Engineer: The target is a PDZ domain-containing protein from Alphaproteobacteria, possibly just one domain of it. The site is mostly strand, with exposed hydrophobic side chains lying among charged ones and backbone groups available for hydrogen bonding. How does a 63-residue minibinder cover the greasy part while satisfying the polar groups around it?

The target sequence is: MAAVGGGILLLHTGPPKTPPAPPRDRLGILSAPPEASARAGGVLISKVRRGGPASSAGLMTGDVVVEFAGERTQRREDLLRVIAATPPGSFVPISYRRRDETLLTVMRLP

The starting binder is: MPRQQRRRYKKYLIREIRELARRSNIRLGERLRDLAADGDEDADEDAIRMFEAMLAYLLRRLA

Structure prediction before any mutation:
Amino acid sequence: MAAVGGGILLLHTGPPKTPPAPPRDRLGILSAPPEASARAGGVLISKVRRGGPASSAGLMTGDVVVEFAGERTQRREDLLRVIAATPPGSFVPISYRRRDETLLTVMRLP
Amino acid sequence: MPRQQRRRYKKYLIREIRELARRSNIRLGERLRDLAADGDEDADEDAIRMFEAMLAYLLRRLA
């Protein structure tokens, strides 16, 4: 049996009571569905978690992320890929559109 | 870096960032404008690294 050598996967004494922040969204945002983001030309933010990294960087619902860490983000998958490739603790420039303006902020990536 | 030198460097970074942003037709978000407008003589290391990252981005954008 292949599982015999894996006996070191011993239980933890108990799971944390509250769920941790979701790992898929380290920035503290929800993005709009792919169709809406495609029409916007980037990753459209549908929600910003209060107190999260995106909120601290000044991002808001309705913003469209067009570049992250210097990489173009056309779709949610692009953004997730760049986040995964960026070391934690990095200071990351973010270019976004709000109304008819292009704006820049910088975020410390957790 | 000594404190006085950090303050001069912060001012230099902010001045360059504002000029490059203007030439790139990109505006600073409110958070960065607030940090840049803070005339506090003490520049913490995180703020300087944020300005450096922004400057590096803007230089690449213009290249």

Analyst: The structures and outcomes here are all computed, and none reflects a measured affinity. The starting binder uses a loop and a helix. In the loop, R27 and G29 form backbone hydrogen bonds with the target strand carrying T102 and L104, while I26 rests against that strand. From helix 3, binder residues including M50, M54 and Y57 cover the target's F91, V106, L104 and P93. Each mutant is compared with the parent, meaning the best design up to that point.

Engineer: What does Y57F do in the binder's helix 3?

Analyst: It is predicted to weaken binding. The tyrosine lies against the target's G70, P93 and L104 and hydrogen-bonds to its E67. Phenylalanine keeps the ring contacts but has no hydroxyl to offer the carboxylate. The binder's R61 picks up a salt bridge with E67, and there are small packing changes elsewhere, yet the mutant still falls short. I infer that the hydroxyl is useful where this hydrophobic patch meets a charge.

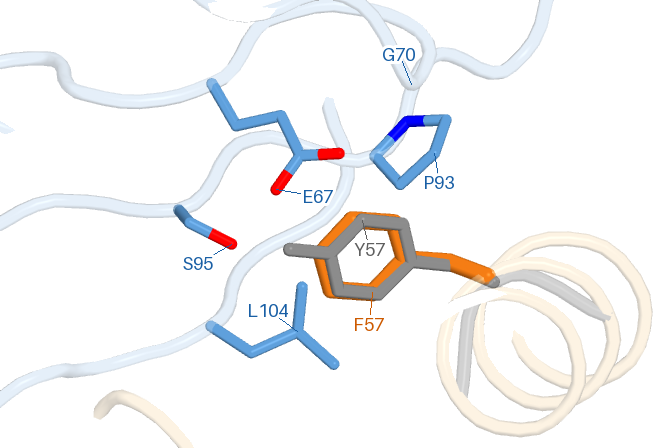
Y57F beside target E67, G70, P93, S95 and L104, with the old side chain gray, the new one orange and target residues blue. Dashes in these pictures mark polar contacts in a single prediction; the description keeps to bonds found in a majority of the models.

Engineer: What about N25G, in the binder's loop?

Analyst: Predicted binding is essentially unchanged. The asparagine has no consistent contact with the target, and glycine only grazes the target's T102. Removing the side chain seems to sacrifice little, and any added flexibility brings no evident benefit. The parent keeps N25.

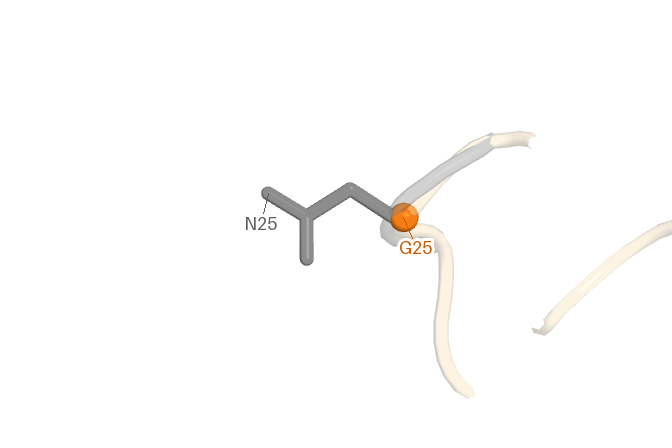
N25G, with no target residue near enough to be drawn.

Engineer: Back on helix 3, how does M50L fare?

Analyst: This replacement is predicted to weaken binding. Both side chains touch the target's F91 and V106, but in the mutant the binder's L32 loses contact with V106 and its Y57 loses contact with the target's G70. Leucine is branched and less adaptable than methionine, so it may sit awkwardly here despite being similarly hydrophobic.

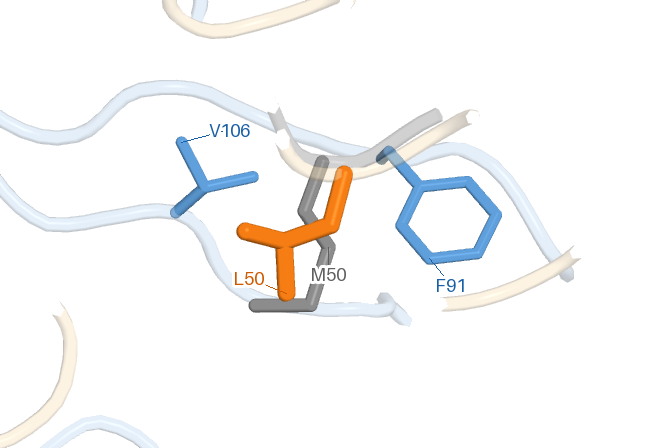
M50L next to target F91 and V106.

Engineer: And a polar side chain at the same position, M50Q?

Analyst: The prediction shows no appreciable change in binding. Glutamine reaches the target's F91 and V106, as methionine does. The binder's L32 trades the target's V106 for L104, and the binder's M54 gains contact with the target's P93. Glutamine has no branch until its terminal amide, so it may follow a path like methionine's. The position apparently does not demand a wholly hydrophobic residue.

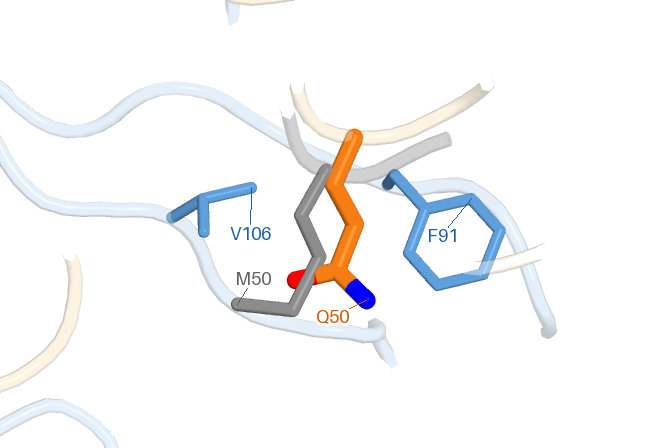
M50Q with target F91 and V106.

Engineer: What happens with the shorter side chain of M50V?

Analyst: Binding is again predicted to stay about level, so methionine remains. Valine still meets the target's F91 and V106, and the binder's A53 now touches V106 too. Meanwhile the binder's L32 loses the target's T105 and V106, and the binder's D46 loses F91. Methionine's length seems dispensable. Since L32 also leaves V106 in these neutral mutants, that loss alone is unlikely to explain the leucine result.

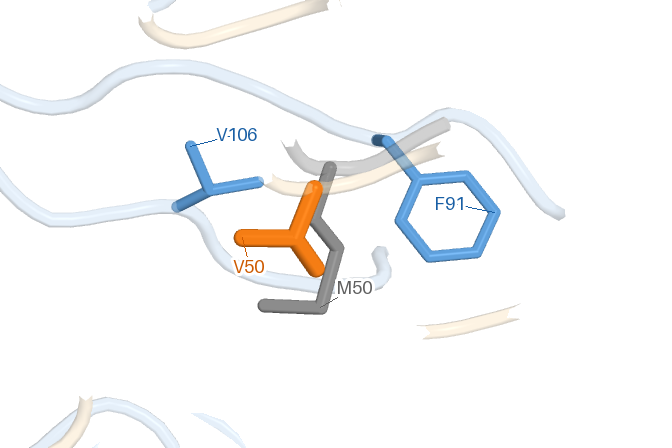
M50V alongside target F91 and V106.

Engineer: Returning to the loop, what is the effect of N25L?

Analyst: Weaker binding is predicted. Like asparagine, the leucine finds no lasting partner on the target, but the binder shifts its pose. Its I26 leaves the target's T102, L103 and L104, and its L20 takes over those contacts. Asparagine and glycine both tolerate backbone angles that leucine disfavors, so the position may matter through loop shape. That inference would fit both replacements here.

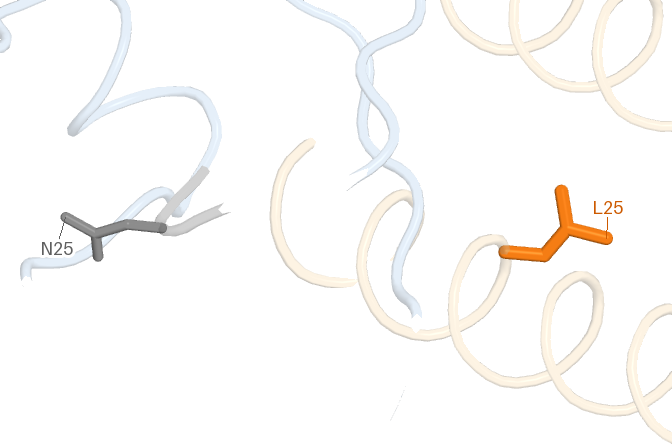
N25L with the old binder laid onto the new pose and no target residue close enough to draw.

Engineer: How about R31P, in the binder's helix 2?

Analyst: It is predicted to strengthen binding, and this mutant becomes the parent. Arginine hydrogen-bonds to the backbone of the target's S56 and touches its A57. Proline gives up the hydrogen bond and nestles against the target's A57 and G58. Proline is often well suited to the beginning of a helix, so it may steady the stretch just after the binding loop while presenting a compact surface to these small residues.

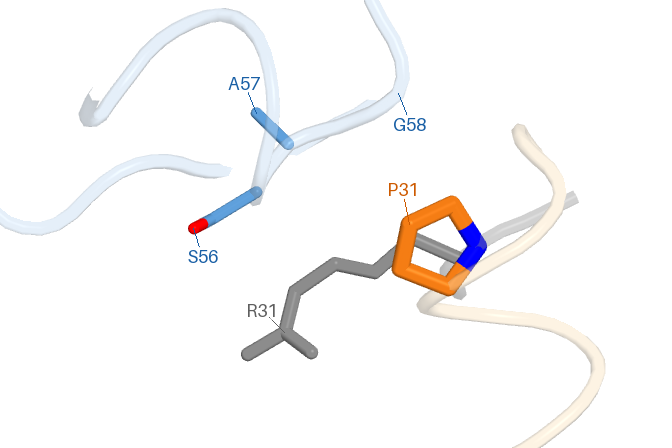
R31P near target S56, A57 and G58.

Engineer: With P31 in place, what does M50L do?

Analyst: This time it is predicted to weaken binding sharply. Leucine still contacts the target's F91 and V106, as methionine does. The new feature is that the binder's R49 comes close to the target's R108, bringing positive charges together. Repulsion could contribute, though the contacts do not fully account for so large a drop. Leucine fares poorly in both backgrounds.

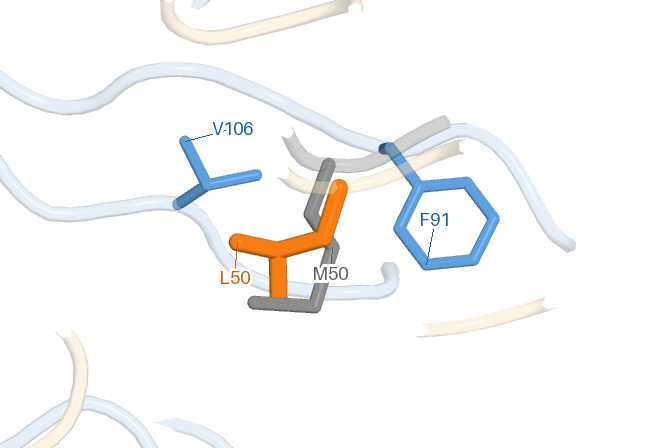
M50L in the P31 background, with target F91 and V106.

Engineer: One helical turn earlier in the binder, what comes of D46S?

Analyst: The replacement is predicted to weaken binding. In the current parent, D46 lies against the target's F91 and forms a salt bridge with its R108. Serine is shorter and uncharged, so it loses the salt bridge and only brushes F91. This end of the site seems to reward a carboxylate that can reach the arginine.

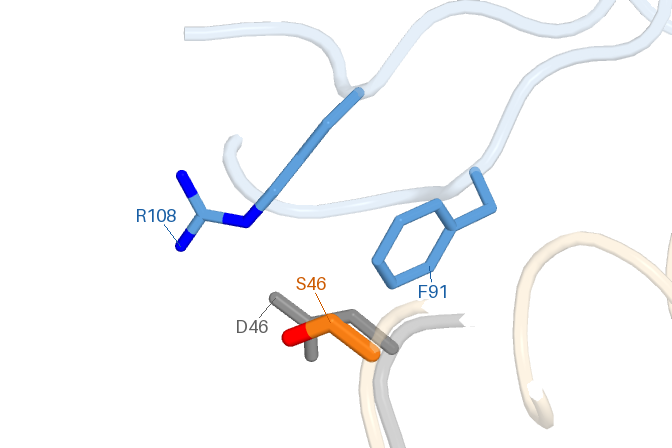
D46S with target F91 and R108.

Engineer: And R61L, near the far end of helix 3?

Analyst: Predicted binding weakens here as well. The arginine makes only glancing contact with the target's S95 and T102, and leucine has no persistent contact at all. Such marginal contacts explain little. A long, charged side chain may simply suit this exposed edge better than a hydrophobic one with nothing to cover.

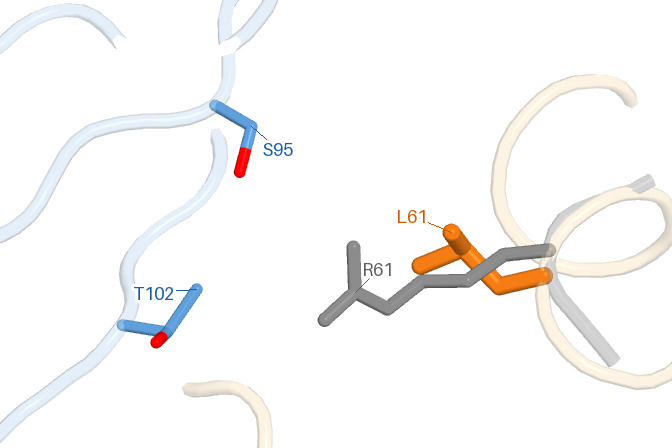
R61L with target S95 and T102.

Engineer: What does adding a side chain to the loop with G29S do?

Analyst: G29S is predicted to strengthen binding, so it joins R31P in the parent. Glycine contributes a backbone hydrogen bond with the target's L104. Serine preserves it, while also touching and hydrogen-bonding to the target's T105. Next door, the binder's L28 gains contact with L104, although its R27 loses some packing against the target's E101. The likely benefit is a small polar group that adds an interaction without disturbing the backbone pairing.

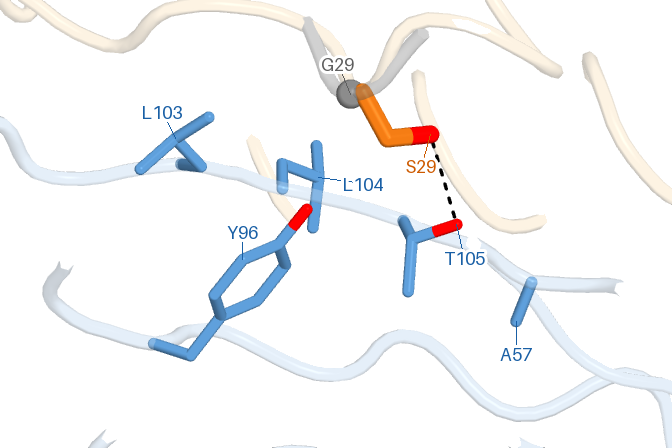
G29S among target A57, Y96, L103, L104 and T105.

Engineer: In the middle of helix 3, how does M54R behave?

Analyst: It is predicted to weaken binding severely. The parent's methionine rests on the target's V106, whereas the mutant cannot be placed on the target with any confidence, so its contacts are unknown. A plausible reason is that arginine brings a bulky, charged group into a close-fitting hydrophobic area.

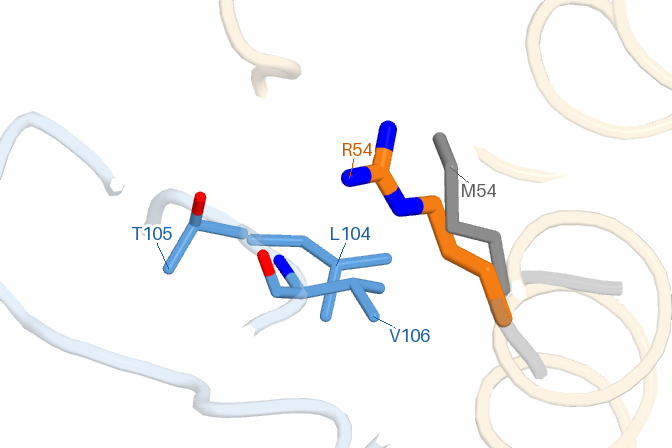
M54R laid onto the parent's pose, with target L104, T105 and V106.

Engineer: What if the replacement is hydrophobic, as in M54W?

Analyst: That too is predicted to weaken binding greatly. Again no reliable bound arrangement emerges to compare with methionine's contact at the target's V106. Hydrophobicity alone is evidently not enough. Both arginine and tryptophan are larger than methionine, so limited room is an inference that fits the pair. The parent retains M54.

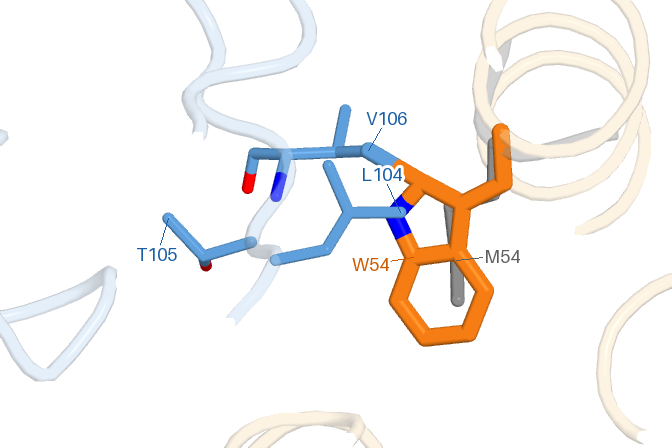
M54W with target L104, T105 and V106.

Engineer: What does trimming the binder's position 50 with M50A give?

Analyst: It is predicted to strengthen binding and is carried into the parent. Even alanine's methyl group contacts the target's F91 and V106. The binder's S29 exchanges its hydrogen bond to the target's T105 for bonds to the target's Y96 and A57 backbone, while the binder's L32 leaves T105 and V106. A small residue that favors helices may let the binder settle differently. Alongside neutral valine and glutamine and unfavorable leucine, this suggests that shape matters more than hydrophobic bulk, although the parents differ.

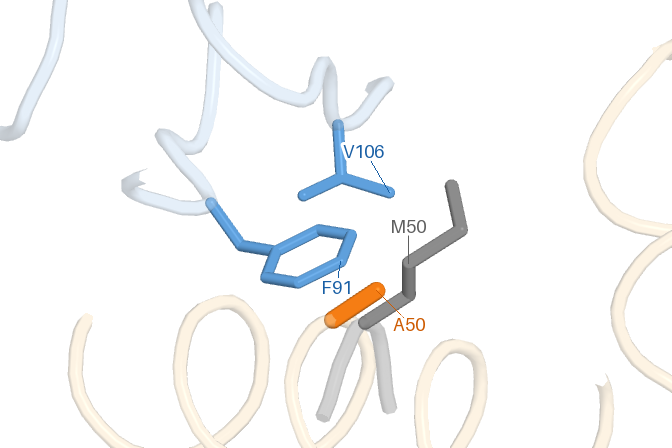
M50A facing target F91 and V106.

Engineer: How does an aromatic ring fare in the loop, with L28Y?

Analyst: The prediction is for much weaker binding. Leucine sits against the target's L104, which tyrosine scarcely reaches despite its size. The binder's S29 also loses its hydrogen bond to the target's Y96 and its packing against T105, though it regains the hydrogen bond to T105. The binder's R27 recovers packing against the target's E101. The ring may fit poorly and unsettle the neighboring loop residues.

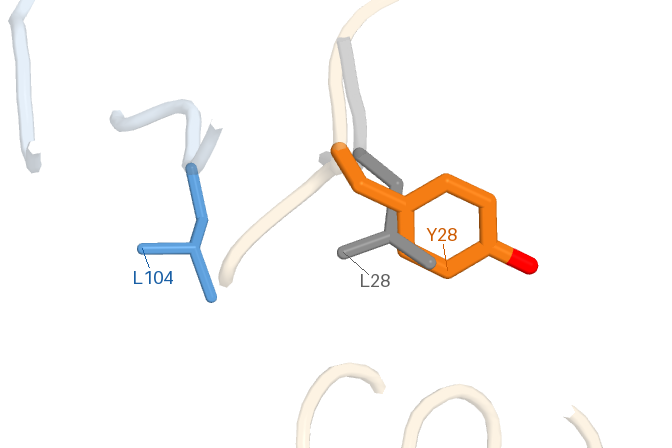
L28Y beside target L104.

Engineer: And a smaller aliphatic residue there, L28V?

Analyst: Valine is also predicted to weaken binding, though less than tyrosine. It keeps only a faint contact with the target's L104, and the binder's S29 loses its hydrogen bond to the target's A57 backbone. New contacts between the binder's Y57 and the target's S95, including a hydrogen bond, do not compensate. Both replacements suggest that leucine has the reach and shape this spot needs.

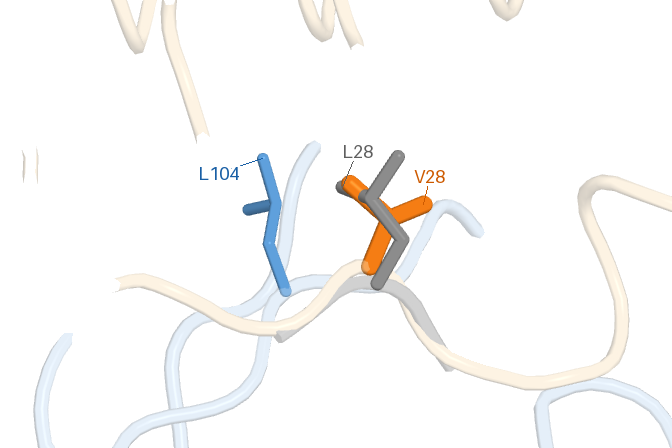
L28V beside target L104.

Engineer: Which design comes out best overall?

Analyst: The one carrying G29S+R31P+M50A. It is predicted to bind far more strongly than the starting design, and its modelled interface is confident.

Its sequence is: MPRQQRRRYKKYLIREIRELARRSNIRLSEPLRDLAADGDEDADEDAIRAFEAMLAYLLRRLA

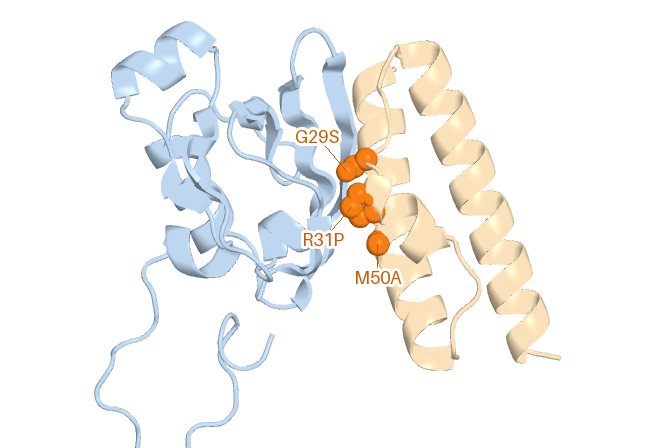
The whole final complex, with the target pale blue, the binder pale orange and the side chains that differ from the start as orange spheres.

Engineer: So what does this target want from a binder?

Analyst: The predictions favor a loop that pairs through its backbone with the target's T102 and L104. On the binder, I26 covers that strand and R27 forms a salt bridge with the target's E101, though neither is varied here. The favored residues after them are leucine at 28 against the target's L104, a small hydrogen-bonding serine at 29, and proline at 31 beside the target's A57 and G58.

Along the binder's helix 3, the predictions favor aspartate at 46 for the target's R108, alanine at 50 against its F91 and V106, methionine at 54 over its L104 and V106, and tyrosine at 57 with a hydroxyl for its E67. They disfavor leucine at binder positions 25, 50 and 61, tyrosine or valine at 28, the loss of the polar partners at 46 and 57, and above all a bulky arginine or tryptophan at 54.